# Designing a nanobody against an HxlR-type helix-turn-helix protein

This site on an HTH hxlR-type domain-containing protein from Actinomycetes is crowded with arginines, with a few aromatic rings and prolines among them. A binder has to accommodate all that positive charge while finding enough nonpolar surface to bury. The structures and binding effects described here may be plausible, but all are computed and none is measured.

Target sequence: MTDVQPRACPIAGTLDLVGERWSLLVLREAFMGVRRYADIRANTGAPRDVLTKRLRSLEAAGILERRRYQDRPPRFEYHLTAAGQALEPVLIGLREWGIRHLQDPPPAPRFLHTCGADVETRVVCAACGEPLEGGGLVTVLEEADRSRSDGGRPRSG

Starting nanobody (VHH): QVQLVESGGGLVQPGGSLRLSCAASGFTFSDEDMNWVRQPPGKGLEWVSGIRAKDGKTTYADSVEGRFTIIRDNDKKMVYLQMTSLKTEDTAVYYCARELIFDDDGELDDGSVEGQGTQVTVSS

The predicted pose of the binder on its target:
Amino acid sequence: MTDVQPRACPIAGTLDLVGERWSLLVLREAFMGVRRYADIRANTGAPRDVLTKRLRSLEAAGILERRRYQDRPPRFEYHLTAAGQALEPVLIGLREWGIRHLQDPPPAPRFLHTCGADVETRVVCAACGEPLEGGGLVTVLEEADRSRSDGGRPRSG
Amino acid sequence: QVQLVESGGGLVQPGGSLRLSCAASGFTFSDEDMNWVRQPPGKGLEWVSGIRAKDGKTTYADSVEGRFTIIRDNDKKMVYLQMTSLKTEDTAVYYCARELIFDDDGELDDGSVEGQGTQVTVSS
């Protein structure tokens, strides 16, 4: 008898680390250069105990690192690691989706690209340069990728 | 549950000595930096001393350096503060703390303390 496991995937693994509201808002602050606990708390509105837990978990996950900037008393700043910096396009994608699809989105700071334009991103296939849209993707399921389904009949795009 | 239990306070004359203790439980003690903070009568919290988990380095506020010694014992999950040459200005409730939290003004926030503290009174 074969047990069915939830689908293993890197998205689920990533969400285990950052898939929580306060974790993502802390990362938003870090990308904007906000590094100190009190400023992060003020800008996110997170309750103190929640913020402390999220900062500890992001540090343990290797997404933030805590740097001592003063010894007497000890004071710390939170800096993005390389792994943390790599999440910036994900947050920009969330922001772009929100601008487009939320009803009456709240005002937000503008992000300007170095070219002078308001940033607008496009996700393309690295092999051919074409946008990821309109039937360009085919899902390929390996044995380990199985989920509970009607027998794994693949969908074509 | 995280618990920090301070003890060893009391009444002492100027020039006297006391040793404060902090018993820790509910977390991996050897991974945490530990600090002593104090609250003088009618004032906010002020940092006294710290000891790093990684290398055992100690630091002290200017007002206590040379008089106080912070010690950790990872096996017993204890932090101590050996106080000597006590002054009336050292009168305060003393707390041990893990992570120090600072408010928008740069002052120690009450969220930095997790225990009840121990009263030290230095008077002639």
């Amino acid at each position: 008898m074969t047990d069915v496991q939830p689908r293993a995937c890197p998205i689920a693994g990533t969400l285990d680390l950052v898939g929580e509201r306060w974790s993502l808002l802390v990362l938003r602050e870090a990308f904007m250069g906000v590094r100190r606990y009190a400023d992060i708390r003020a800008n996110t509105g997170a309750p103190r105990d929640v913020l402390t837990k999220r900062l500890r978990s992001l540090e343990a996950a290797g997404i933030l690192e805590r740097r001592r900037y003063q010894d007497r008393p000890p004071r710390f700043e939170y800096h993005l690691t390389a792994a943390g910096q790599a999440l910036e396009p994900v947050l920009i994608g969330l922001r772009e989706w929100g601008i487009r699809h939320l009803q009456d989105p709240p005002p937000a700071p503008r992000f300007l690209h170095t070219c002078g334009a308001d940033v607008e991103t496009r996700v393309v296939c690295a092999a051919c340069g074409e946008p990821l849209e309109g039937g360009g993707l085919v899902t390929v399921l390996e044995e380990a990728d199985r989920s509970r389904s009607d027998g794994g009949r693949p969908r074509s795009g | 549950q995280v618990q920090l239990v301070e003890s060893g306070g009391g009444l002492v004359q100027p020039g006297g000595s006391l040793r404060l203790s902090c018993a820790a439980s509910g977390f991996t003690f050897s991974d945490e930096d530990m600090n002593w903070v104090r609250q003088p009568p009618g004032k906010g919290l002020e940092w006294v001393s710290g000891i790093r988990a990684k290398d055992g380095k100690t630091t002290y506020a200017d007002s206590v350096e040379g008089r106080f010694t912070i010690i950790r014992d990872n096996d017993k999950k204890m932090v101590y503060l050996q106080m000597t040459s006590l002054k009336t200005e050292d009168t305060a409730v003393y707390y041990c703390a893990r992570e120090l939290i600072f408010d928008d003004d740069g002052e120690l926030d009450d969220g930095s303390v997790e225990g009840q503290g121990t009263q030290v009174t230095v008077s002639s």

Numbering runs sequentially along each chain, not by an antibody scheme. Each round edits the best design so far.

1. D33T in CDR1 and G106S in CDR3 are together predicted to be harmful. In the starting binder, Asp33 forms a salt bridge with target Arg68, and the Gly106 backbone hydrogen-bonds to target Arg75. The variant cannot be placed reliably on the target. Losing the charge is a plausible cause, but the edits cannot be judged separately, and both are dropped.

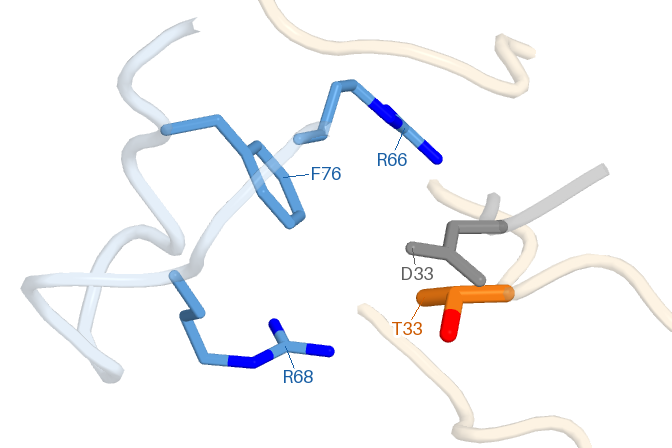
D33T beside target Arg66, Arg68 and Phe76, with the old side chain gray, the new one orange and target residues blue. Throughout, dashed lines are the polar contacts of just the one model drawn; the text follows the consensus of the predictions, so the two can differ.

2. With D33W alone, computed binding goes down. Tryptophan puts a bulky, neutral ring in place of the carboxylate paired with target Arg68, and no dependable binding mode emerges. The position probably needs the charge, the small size or both, so Asp33 stays.

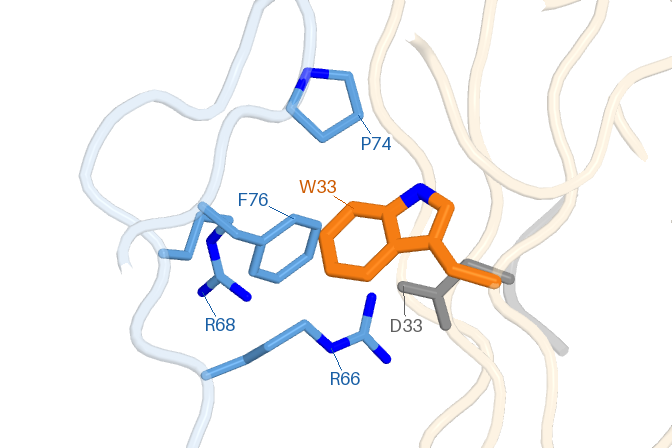
D33W among target Arg66, Arg68, Pro74 and Phe76.

3. F102Q, in CDR3, is expected to give a weaker binder. Phe102 lies against target Pro73 and Arg75, whereas the glutamine variant's placement is uncertain. A flat ring may cover proline and the arginine side chain better than a polar amide can. Phe102 is retained.

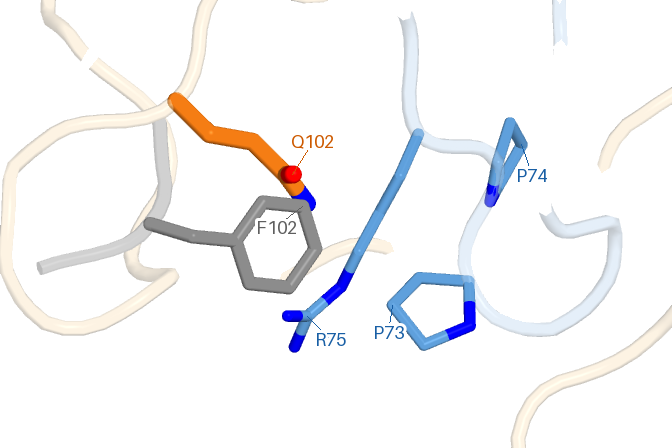
F102Q next to target Pro73, Pro74 and Arg75.

4. L100I, also in CDR3, is predicted to be harmless but no help. Either isomer rests on target Pro74, suggesting some tolerance of hydrophobic shape. Binder Lys57 gains a salt bridge to target Asp71, while Gly106 loses its backbone hydrogen bond to target Arg75. The starting design stands.

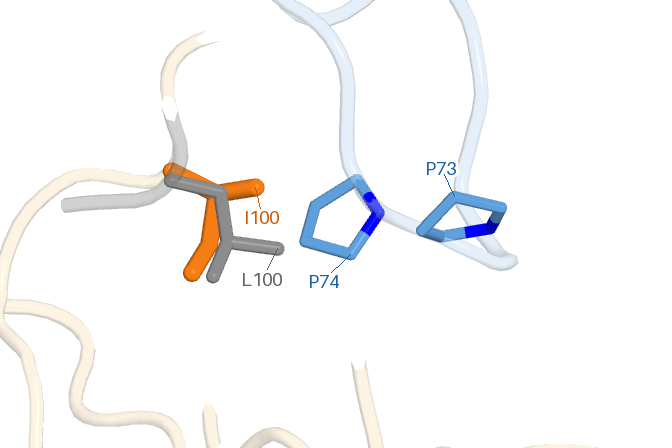
L100I with target Pro73 and Pro74.

5. Computed binding goes up with the CDR3 edits G106D and G111Q. Asp106 trades glycine's backbone hydrogen bond for packing and a salt bridge with target Arg75. Gln111 lies against target Arg48 and Asp49, where glycine only grazed Arg48. Both the complementary charge and the added surface could contribute, and the pair is carried forward.

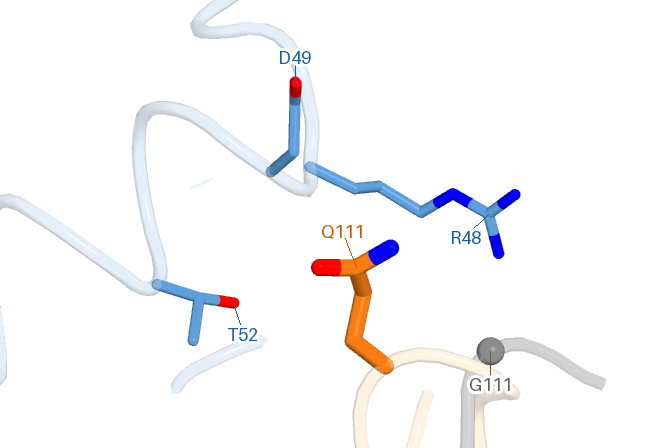
G111Q near target Arg48, Asp49 and Thr52.

6. Combining F102M with Q111Y is predicted to be harmful. Met102 only brushes target Tyr37 and the stretch from Pro73 to Arg75, giving up the ring's firmer packing. Tyr111 keeps contact with target Asp49 but loses Arg48. Either loss could explain the result, and neither edit is kept.

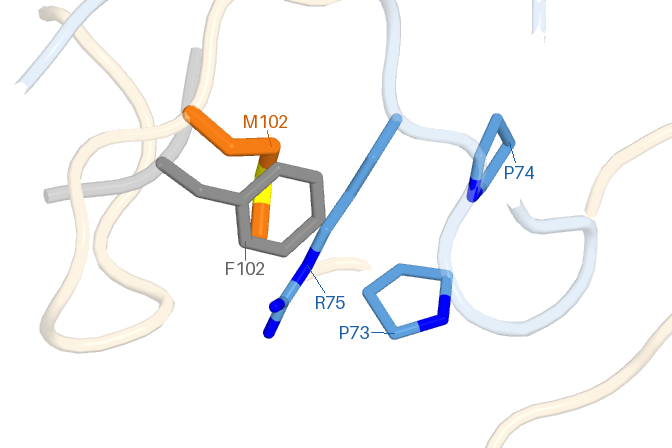
F102M alongside target Pro73, Pro74 and Arg75.

7. R52N in CDR2, made with F102I, is expected to weaken binding. Binder Arg52 packs against target Arg68 despite their like charges and pairs with target Asp71. Asn52 hydrogen-bonds to that arginine but forfeits the salt bridge, while Ile102 still meets target Pro73 and Arg75. Elsewhere, new hydrogen bonds form to target Arg75 and Tyr37, but Asp106 loses its packing and binder Asp110 its bridge to target Arg48. Relieving the repulsion apparently does not offset the other changes, so both edits are dropped.

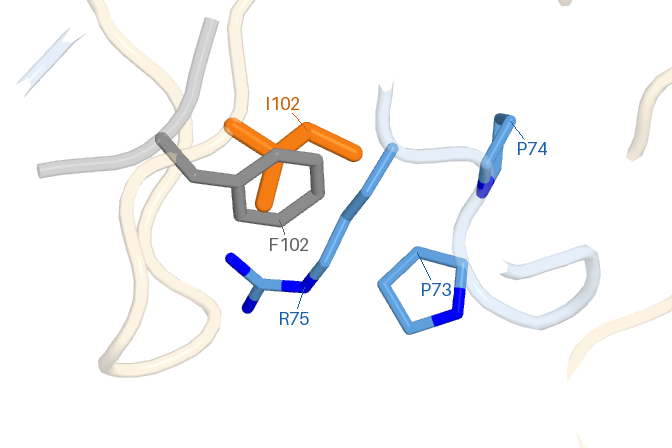
F102I beside target Pro73, Pro74 and Arg75.

8. F102M with D104G, both in CDR3, leaves computed binding about level. Met102 packs against target Arg75 but not Pro73. Asp104 had only skimmed target Ala38, whereas the Gly104 backbone hydrogen-bonds to target Arg75. Binder Glu99 and Asp103 gain salt bridges to target Arg66 and Arg41 respectively, while the Asp110 bridge and Asp106 packing disappear. Gains and losses may cancel, and the round 5 design remains the best design so far.

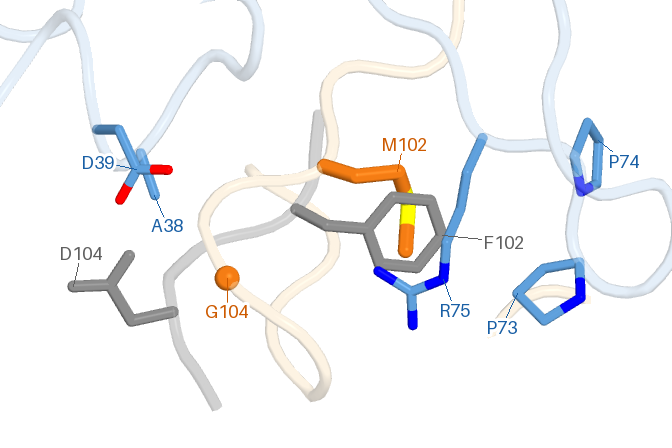
F102M and D104G with target Ala38, Asp39, Pro73, Pro74 and Arg75.

9. S30K, in CDR1, is predicted to be harmless, with no gain. Neither serine nor lysine makes a lasting contact with the target, which probably explains the indifference, although Asp106 stops packing against target Arg75. The edit is not adopted.

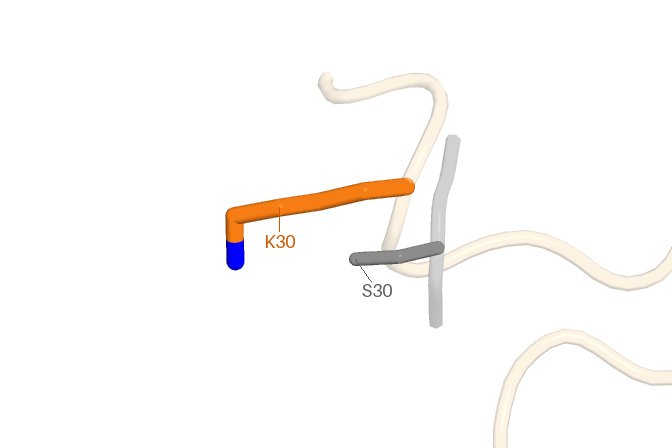
S30K, with no target residue close enough to draw.

10. F102S sends computed binding down. Serine hydrogen-bonds to the backbone of target Phe76 but gives up the packing on target Pro73 and Arg75, and Asp110 loses its bridge to target Arg48. The new polar contact seems a poor exchange for the ring, which stays.

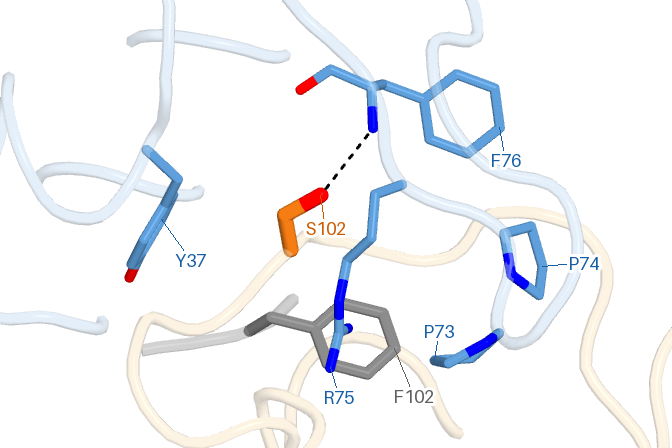
F102S among target Tyr37, Pro73, Pro74, Arg75 and Phe76.

11. D55N, in CDR2, is predicted to be helpful. Neither the acid nor the amide touches the target consistently, so local contacts do not explain the gain. A salt bridge appears between binder Asp103 and target Arg41, possibly as an indirect effect. Asn55 joins Asp106 and Gln111 in the best design so far.

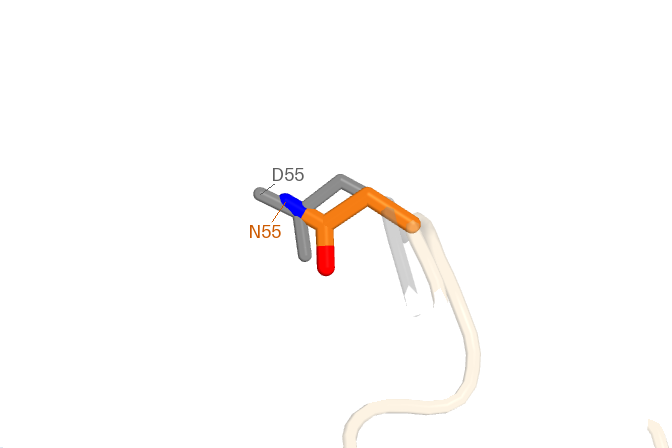
D55N, with no target residue near enough to be shown.

12. The CDR3 pair I101V and Q111A is expected to make a weaker binder. Ile101 touches target Tyr37 and Thr52, but valine reaches only the tyrosine. In the current model, Gln111 hydrogen-bonds to target Tyr37 and Thr52 and to the backbone of target Arg48 and Asp49; alanine keeps only the packing on Arg48. Binder Glu32 gains a bridge to target Arg56 as Asp103 loses its own to Arg41. Shorter side chains seem to leave this patch underfilled, and both edits are discarded.

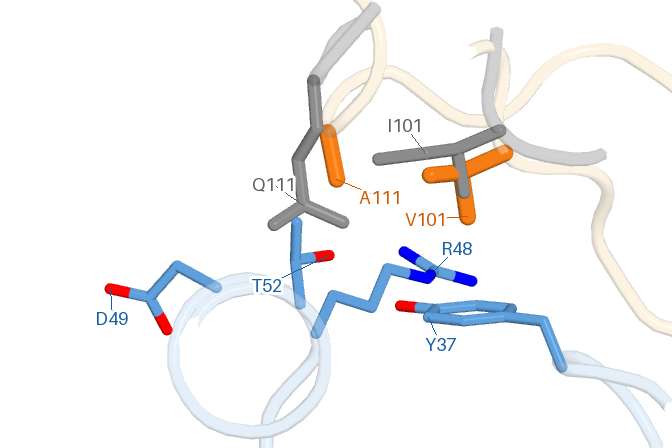
Q111A and I101V near target Tyr37, Arg48, Asp49 and Thr52.

13. With I101F, computed binding goes up sharply. Phenylalanine keeps isoleucine's contacts with target Tyr37 and Thr52 and extends to Arg56. The larger ring probably fills this helical patch better, and aromatic faces generally pair well with tyrosine and arginine. Binder Asp109 also gains packing and a hydrogen bond with target Tyr37. The improvement comes despite Glu99 nearing the like-charged target Glu59 and the loss of the Asp103 bridge, the Asp106 packing and Gln111's hydrogen bond to target Tyr37. Phe101 is carried forward.

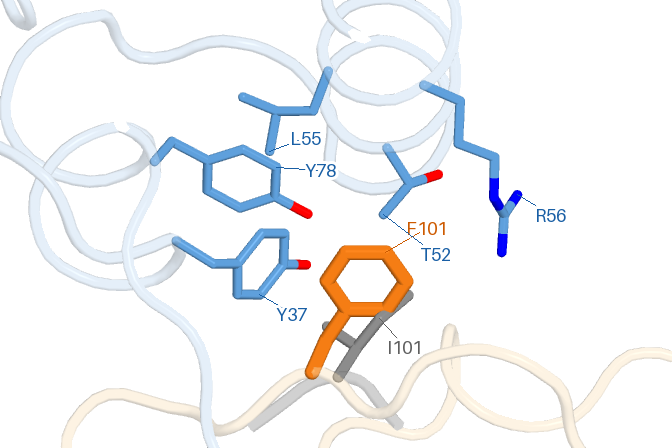
I101F among target Tyr37, Thr52, Leu55, Arg56 and Tyr78.

14. N35I, at the edge of CDR1, and Q111W are together predicted to be very harmful. Beforehand, Asn35 hardly reaches target Pro74, while Gln111 fits against target Arg48, Asp49 and Thr52. The variant yields no trustworthy complex. Tryptophan may be too bulky, or isoleucine may disturb the binder's own packing. Neither is kept.

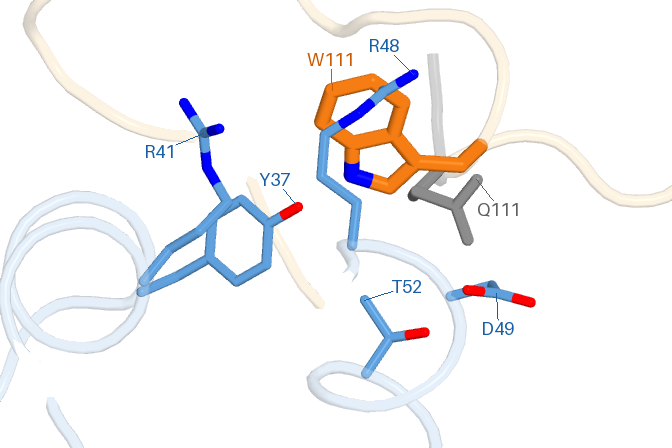
Q111W laid onto the earlier design's pose, with target Tyr37, Arg41, Arg48, Asp49 and Thr52.

15. T59K, just after CDR2, combined with Q111Y is expected to give a much weaker binder. Thr59 rests on target Arg72, and Gln111 on target Arg48, Asp49 and Thr52, but the variant's contacts cannot be assigned reliably. Lysine could repel target Arg72, and tyrosine could fit poorly, as round 6 also suggests. Their effects cannot be separated, and both are dropped.

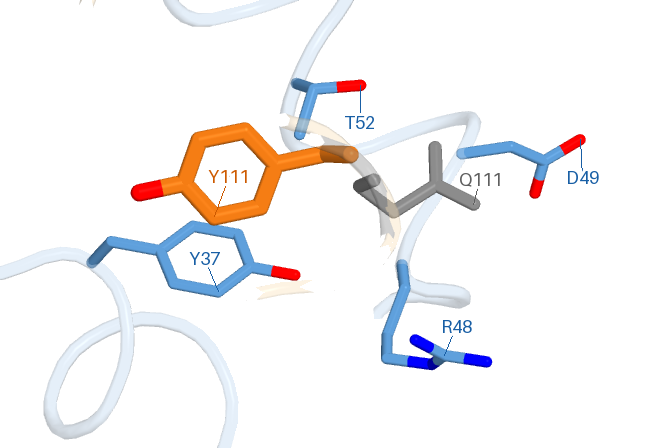
Q111Y laid onto the earlier design's pose, with target Tyr37, Arg48, Asp49 and Thr52.

16. F101V brings computed binding down steeply. Valine retains target Tyr37 but loses Thr52 and Arg56, and binder Asp109 lets go of that tyrosine. Together with round 13, this single edit supports the inference that position 101 rewards a large side chain spanning the patch. Phe101 stays.

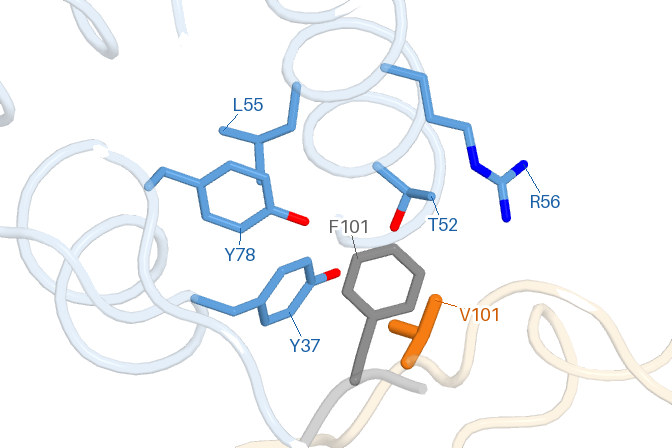
F101V with target Tyr37, Thr52, Leu55, Arg56 and Tyr78.

The best design overall comes from round 13 and carries D55N, I101F, G106D and G111Q. Its interface is modelled with confidence, and it is expected to be a far stronger binder than the starting nanobody.

Final sequence: QVQLVESGGGLVQPGGSLRLSCAASGFTFSDEDMNWVRQPPGKGLEWVSGIRAKNGKTTYADSVEGRFTIIRDNDKKMVYLQMTSLKTEDTAVYYCARELFFDDDDELDDQSVEGQGTQVTVSS

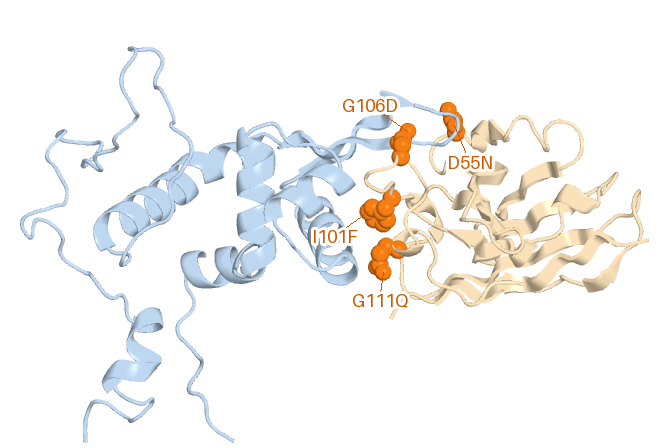
The final complex, with the target pale blue, the binder pale orange and side chains that differ from the start as orange spheres.

For this target, the predictions favor aromatic packing surrounded by acidic side chains. The clearest preference is for Phe101 across target Tyr37, Thr52 and Arg56, with Phe102 on target Pro73 and Arg75. Binder Trp47 and Leu100 add nonpolar cover around target Pro74. Among the acids, Asp33 pairs with target Arg68, Asp62 and Glu65 with target Arg72, Glu99 with target Arg56, Asp104 with target Arg41, Asp106 with target Arg75, and Asp109 and Asp110 with target Arg48, though most of these pairings are not tested individually. Binder Arg52 and Lys57 meet target Asp71. Glutamine appears to suit position 111, and neutral Asn55 is favored for reasons the contacts leave open.

The predictions argue against shrinking Phe101, making position 102 polar or replacing Asp33. With less certainty, because the evidence comes from paired edits, they also discourage alanine or large aromatics at 111 and a lysine at 59, beside target Arg72.